Scientist: The target is an anti-sigma-factor antagonist from Magnetococcales: MIDFSVNDSGDTGTLVLSGGVTIQHAVQLKETLLEGISVAKRLVVNLSDLEKADLTAVQLLCAAHRSLNDKGKSLDIEGNIADAWHSAVKDSGYTGCINTNDRSGLWTGEGN

The starting nanobody, numbered sequentially along its chain: EVQLVESGGGLVQAGGSLRLSCVASGIIDDDNALAWYRQPPGNERDWVATIGSTLAYYADSVKGRFTVSRDNAKNTLYLQMNSLEPEDTATYYCWDNDRDIWGQGTLVTVSS

The predicted pose of the binder on its target:
């Protein structure tokens, strides 16, 4: 599931990724991330209920992270990062965001 | 360089309707989010609604009563306000997310 909402102050968007988020969801995830980048100054991502992810999810979230930073905006994590995410980063060997400003450990694959 | 000018404010009785407009002096990109905020007398500025490229987002206090829309050909943002209440009394401002610029505001007074 991919769900997006804007908080009652209007500046923070919350993106919840739950269940499976893979290549089959690529169009929906991309469109939702573009909307979040557009409408929010701060994007908060919740990965705590993520059960399955792949390289597509990692690449798209990294692209969103970089796009927000280029605009002076931020991507942050709320809650725990599910093992499925760390496995996707580790198994794919993706390093596109490893040296970005990341206070969450989101891009290292550590946690598995 | 881009200026935002709100209009359409005025005095209206409770239960009434009013439509606000915000005209931009320059081109606004289709994927740039535009928003309405309001500042009640003696209070902080509160978020009302945001419109991205296709989707709209509302504060809980205005859901079901207010509708935000945009006409990109005219560089205009609209706010249709129905079922107005005295608590809706405020100066209403439009806001350009990408440029972080505000209009001058238009006053809406809702009398009981």

The structures and outcomes here come from computational prediction and may not reflect real binding.

Which way does binding move with A33E in the nanobody's CDR1?

Colleague: Sharply downward, by prediction. A33 rests against target V39, and the variant has no reliable bound arrangement. Glutamate is probably too large or too charged to sit beside that hydrophobic side chain.

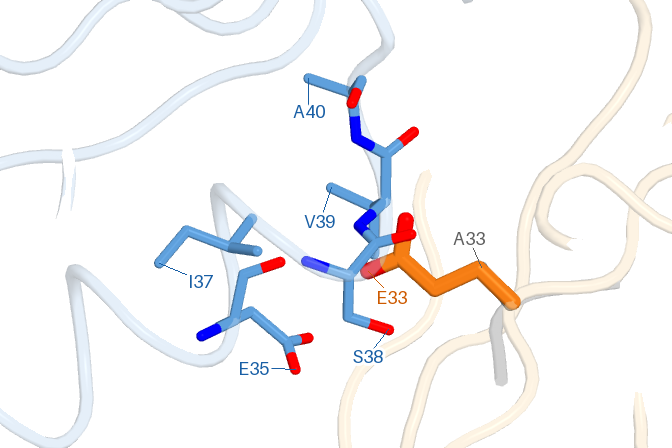
A33E overlaid on the reference pose near target E35 and I37 to A40, with the old side chain gray, the new one orange and target residues blue. Only one of the repeated predictions is pictured each time, with dashes for its possible hydrogen bonds; some don't hold up in repeat predictions, and the text doesn't count them.

Scientist: Is the variant with N32S in CDR1 and Y57K in CDR2 the better binder?

Colleague: No, it is predicted to be far worse, with no convincing placement. N32 only grazes target S38, whereas Y57 lies against target F4, V6, E35 and V39 and hydrogen-bonds to E35. Losing the aromatic ring is the likelier cause, though the changes are not separated.

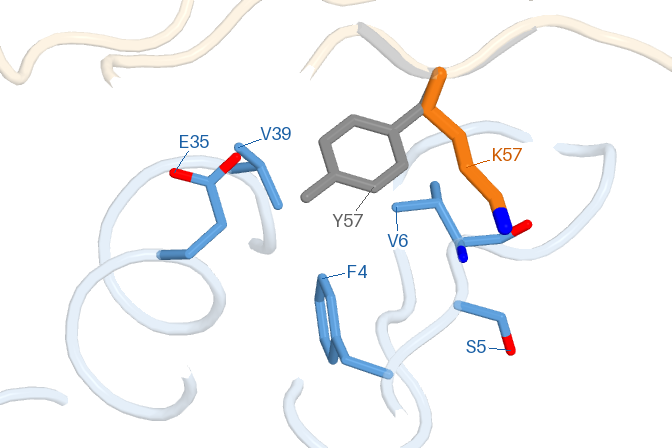
Y57K overlaid on the reference pose near target F4, V6, E35 and V39.

Scientist: Do N32D and, in CDR2, S53G make the nanobody stick better?

Colleague: No, predicted binding stays roughly where it was. Position 32 still just brushes target S38. G53 makes a backbone hydrogen bond to target E35, which serine hardly reached, and the nanobody's N97 gains one to the target's S38 backbone. The extra bonds bring no clear benefit.

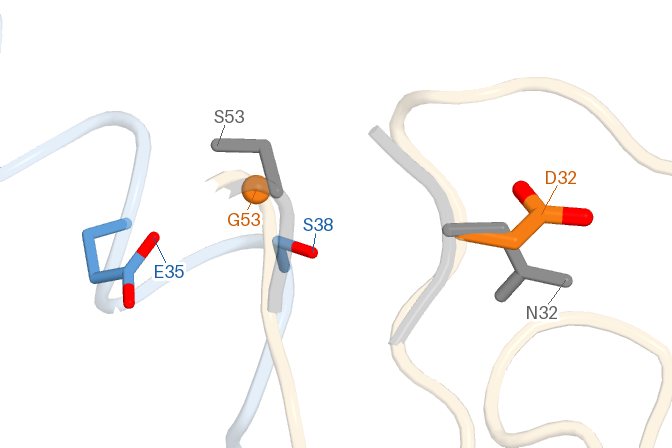
S53G and N32D with target E35 and S38.

Scientist: What direction does binding take with A33D plus N97D in CDR3?

Colleague: Steeply downward in the prediction, and the pose becomes uncertain. N97 hydrogen-bonds to target K73, which an aspartate could plausibly do too. I suspect the acid at 33, again beside target V39, but cannot assign the loss to it alone.

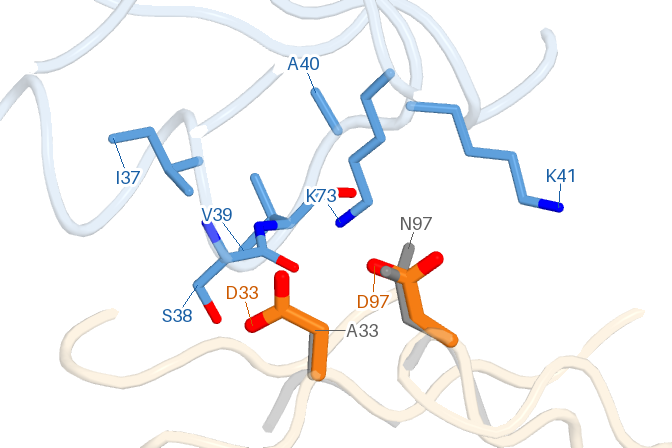
N97D and A33D overlaid on the reference pose near target I37 to K41 and K73.

Scientist: Does A59S, in CDR2, give a better binder?

Colleague: No, it is predicted to be comparable. A59 skims target D8 and serine finds no lasting partner, so this position seems peripheral.

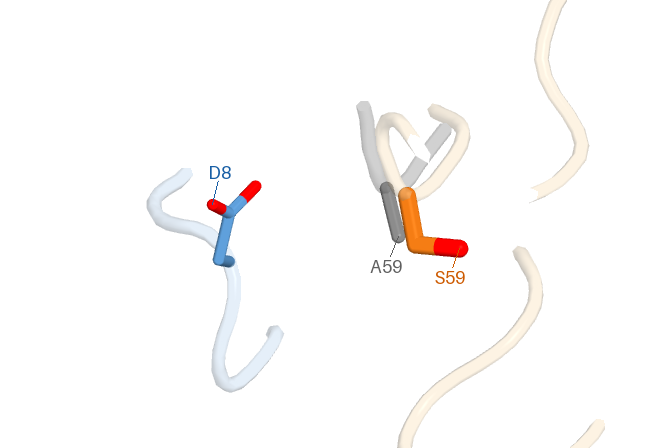
A59S with target D8.

Scientist: Would A33D with Y57L tighten binding?

Colleague: No, predicted binding is much worse, without a dependable pose. Both original residues touch target V39. Leucine keeps 57 hydrophobic but lacks the ring and the hydroxyl that can bond to target E35, while 33 again carries an acid. Either could be responsible.

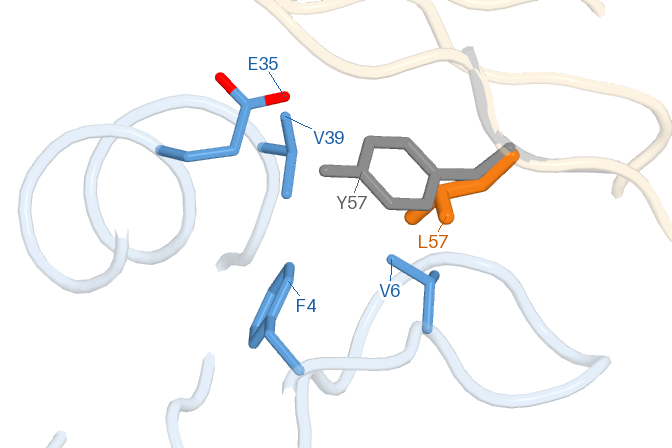
Y57L overlaid on the reference pose near target F4, V6, E35 and V39.

Scientist: Where does binding go with A33G and, in CDR2, L55R?

Colleague: Upward, by prediction, and this variant becomes the reference. Position 33 trades its contact with target V39 for a backbone-to-backbone hydrogen bond with target S38. Position 55 goes from leaning on target E35 to bonding it through the backbone.

The nanobody's T54 also gains bonds to E35, and its N97 to the S38 backbone, while its D31 loses one to S38. Removing the methyl at 33 may let the main chain approach this helix more closely, though the two changes share the credit.

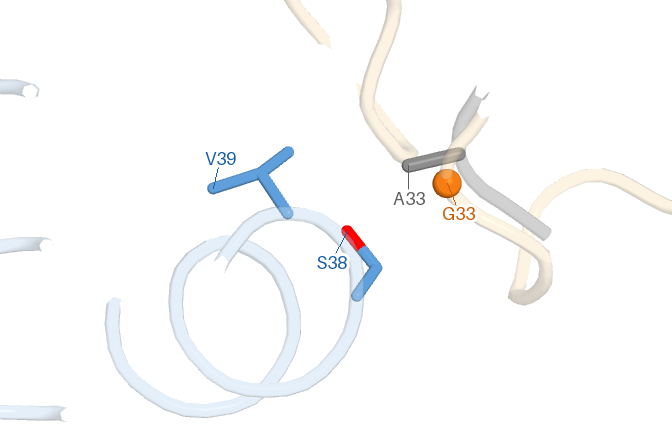
A33G with target S38 and V39.

Scientist: Is the variant with G52Y in CDR2 and N97Q better than that?

Colleague: No, the prediction is comparable. Y52 presses against target E35, S38 and V39, which glycine scarcely touched. Q97 gives up bonds to target S38 and K73 to contact V39 and bond to its backbone. The nanobody's R55 gains a salt bridge to E35, but its S53 loses its bonds there. Gains and losses may cancel.

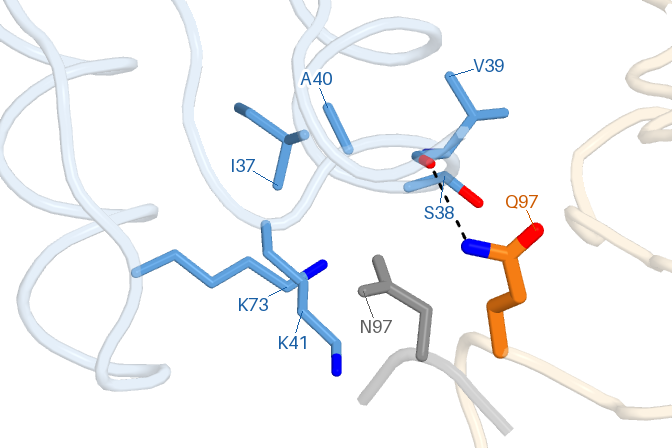
N97Q with target I37 to K41 and K73.

Scientist: Do T54R and Y57N, both in CDR2, help it stick?

Colleague: No, they make predicted binding worse. R54 reaches target E31 and keeps the backbone bond to E35, but loses threonine's side-chain bond. N57 touches only target V6, leaving F4, E35 and V39, which is probably the greater loss.

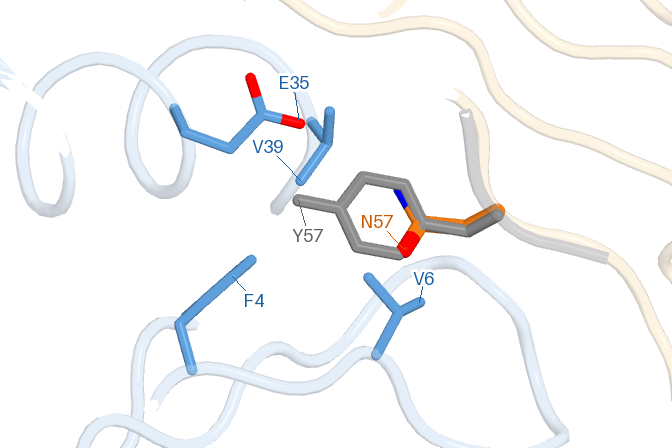
Y57N with target F4, V6, E35 and V39.

Scientist: How does binding shift with G52N and R55V?

Colleague: It is predicted to fall a long way. N52 bonds to target S38 and meets V39, but V55 merely rests against target E35. The backbone bonds from nanobody positions 53, 54 and 55 to E35 vanish, as does the S53 side-chain bond. The pair seems to unsettle how CDR2 cups that carboxylate.

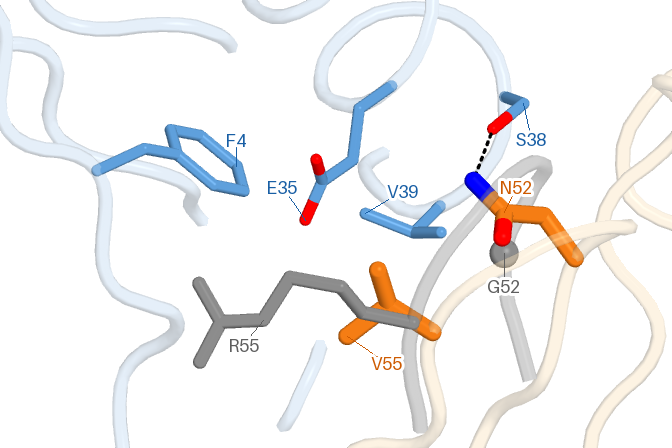
G52N and R55V with target F4, E35, S38 and V39.

Scientist: Is the S53I variant the better binder?

Colleague: Yes, it is predicted to be better, and it becomes the reference. Serine bonded to target E35 and S38. Isoleucine keeps the backbone bond to E35 and lies against target L34 and S38. Covering that hydrophobic part of the helix is apparently worth more than the hydrogen bonds given up.

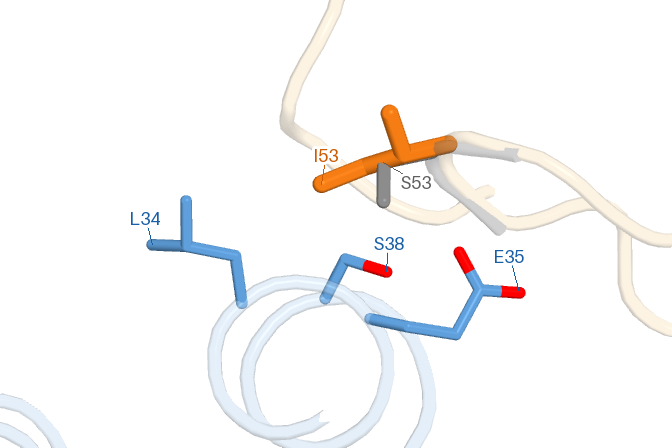
S53I with target L34, E35 and S38.

Scientist: Does it hold on better with D31E in CDR1 and D98S in CDR3?

Colleague: No, predicted binding is about the same. Either acid at 31 only brushes target S38. S98 loses the salt bridge to target K71, and the nanobody's D100 loses its bridge to target K41. The contacts do not explain why this costs so little.

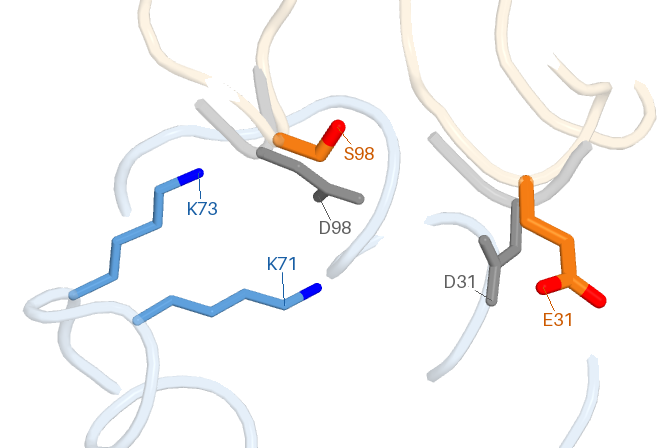
D98S and D31E with target K71 and K73.

Scientist: Which way do T54A and N97I move binding?

Colleague: Upward, according to the prediction, so both enter the reference. A54 keeps the backbone bond to target E35 without threonine's hydroxyl. I97 exchanges hydrogen bonds to target I37, S38 and K73 for close contact with V39 and K41, plausibly a good fit for valine and lysine's hydrocarbon stem.

The nanobody's D31 and G33 gain backbone bonds to target S38, its framework Y37 bonds to the target's S9 backbone, and its D60 no longer sits close to the like charge of target D8. Neither change can be credited alone.

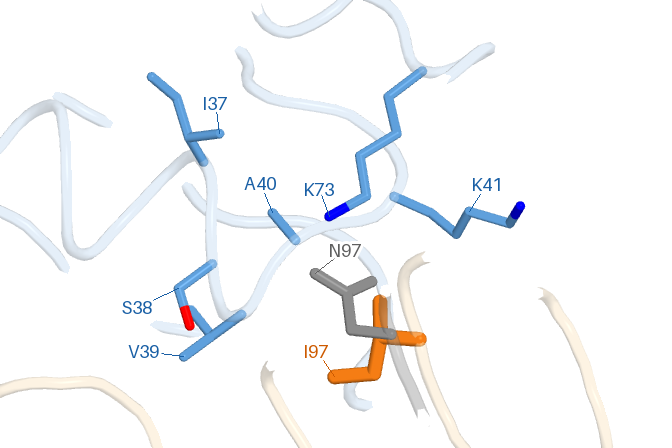
N97I with target I37 to K41 and K73.

Scientist: Is N32F with D98S an improvement?

Colleague: No, it is predicted to be worse. F32 hardly reaches target S38, despite its size. In this reference D98 forms salt bridges with both target K71 and K73, which serine only grazes. The nanobody's I97 adds contact with target A40, but its D31 and G33 lose bonds to S38 and its W95 leaves target D11. D98 may matter more now, though N32F could contribute.

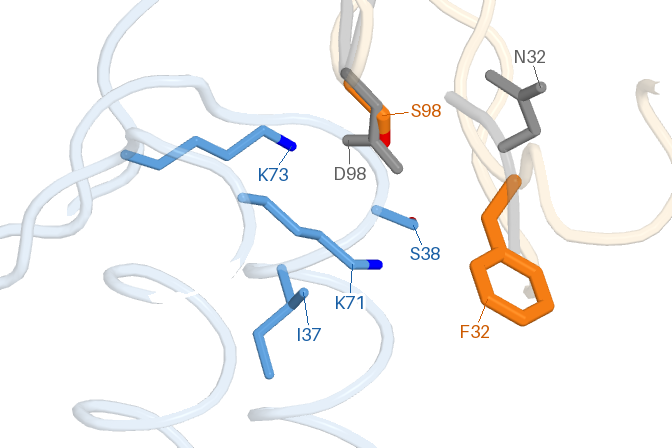
D98S and N32F with target I37, S38, K71 and K73.

Scientist: Does Y57E make it stick better?

Colleague: No, predicted binding weakens. Glutamate retains only the contact with target V6, and the nanobody's R55 picking up target E35 and the F4 backbone does not compensate. This single change shows the tyrosine's value: an acid probably suits neither the hydrophobic patch nor the neighbouring E35.

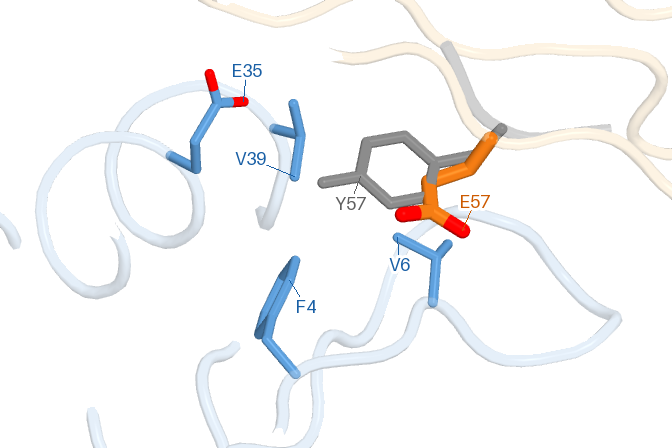
Y57E with target F4, V6, E35 and V39.

Scientist: What is the direction for R55M with D98Q?

Colleague: Downward, as modelled. M55 keeps the backbone bond to target E35 and rests against that residue. Q98 hydrogen-bonds to target K73 and the I37 and S38 backbone, but cannot form salt bridges, and the nanobody's W95 loses target D11. Both changes remove a charge that complements the nearby target surface.

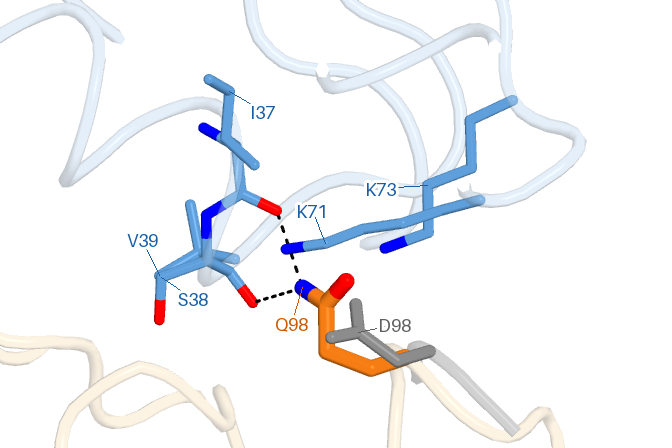
D98Q with target I37, S38, V39, K71 and K73.

Scientist: Is the G52R and Y57N variant the stronger binder?

Colleague: No, it is predicted to be far weaker, with no trustworthy pose. Arginine brings bulk and charge to where G52 skims target E35, S38 and V39, while the ring at 57 is lost again. Size alone is a doubtful explanation at 52, since tyrosine was tolerated in an earlier variant.

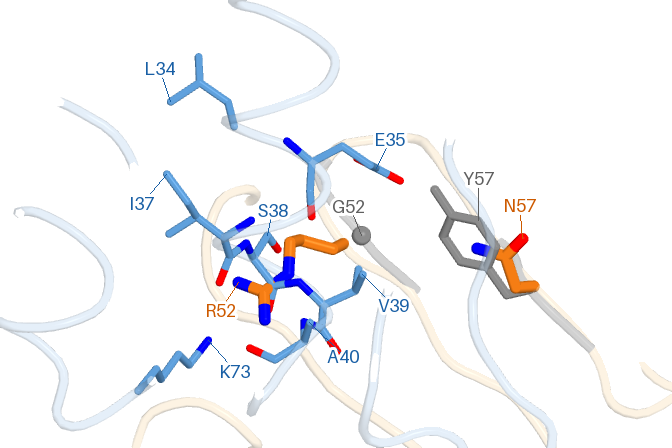
Y57N and G52R overlaid on the reference pose near target L34, E35, I37 to A40 and K73.

Scientist: Does D98Q by itself improve binding?

Colleague: No, predicted binding is worse. A hydrogen bond to target K71 replaces the salt bridges to K71 and K73. The nanobody's D31 and G33 also lose bonds to target S38, and its W95 loses target D11. So D98Q is costly even without R55M, suggesting that these lysines prefer a negative partner.

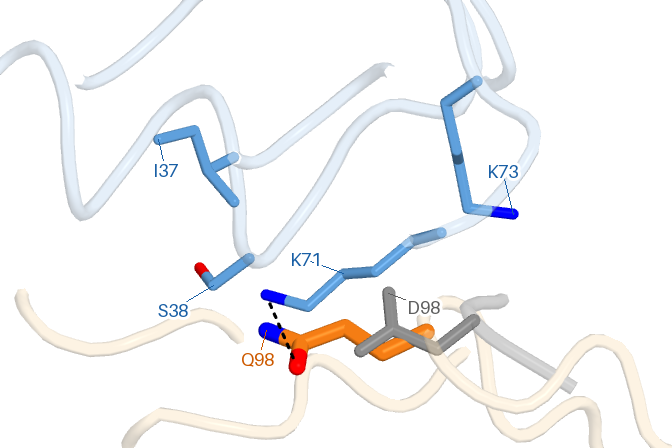
D98Q with target I37, S38, K71 and K73.

Scientist: Which design comes out best overall?

Colleague: The one carrying A33G, S53I, T54A, L55R and N97I. It is predicted to bind far better than the start, with a confidently modelled interface: EVQLVESGGGLVQAGGSLRLSCVASGIIDDDNGLAWYRQPPGNERDWVATIGIARAYYADSVKGRFTVSRDNAKNTLYLQMNSLEPEDTATYYCWDIDRDIWGQGTLVTVSS

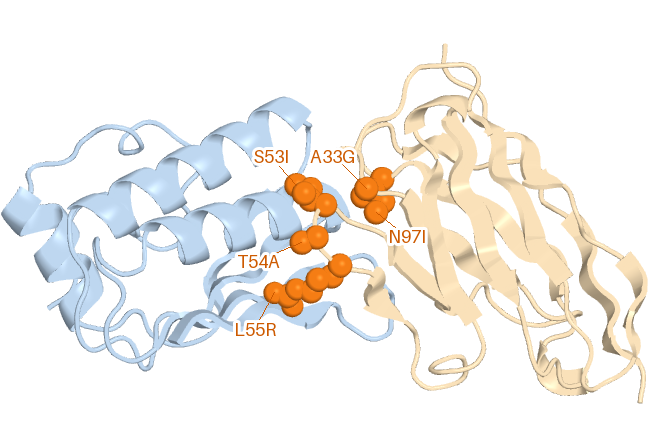
The final complex, with the target pale blue, the nanobody pale orange and side chains that differ from the start as orange spheres.

Scientist: What does this target want from a binder?

Colleague: The predictions favor hydrophobic cover and backbone hydrogen bonds around the target's helix from L34 to V39. The nanobody's Y57 supplies an aromatic ring across target F4, V6 and V39, plus a hydrogen bond to E35. Isoleucine suits 53, against target L34, and appears to suit 97, against V39 and K41. Glycine at 33 bonds to target S38, while the backbone of 53 to 55 holds E35, with alanine at 54 and arginine at 55 in the best design.

Around that core, the nanobody's D98 pairs with target K71 and K73, and its D100 with K41. Its W47, Y37, T50 and W95 also make contacts, but are never varied.

The predictions argue against acids at 33, replacing Y57, combining G52N with R55V, and neutralizing D98 in the final design. Extra hydrogen bonds alone are a poor guide, since some favored variants give them up for closer hydrophobic contact.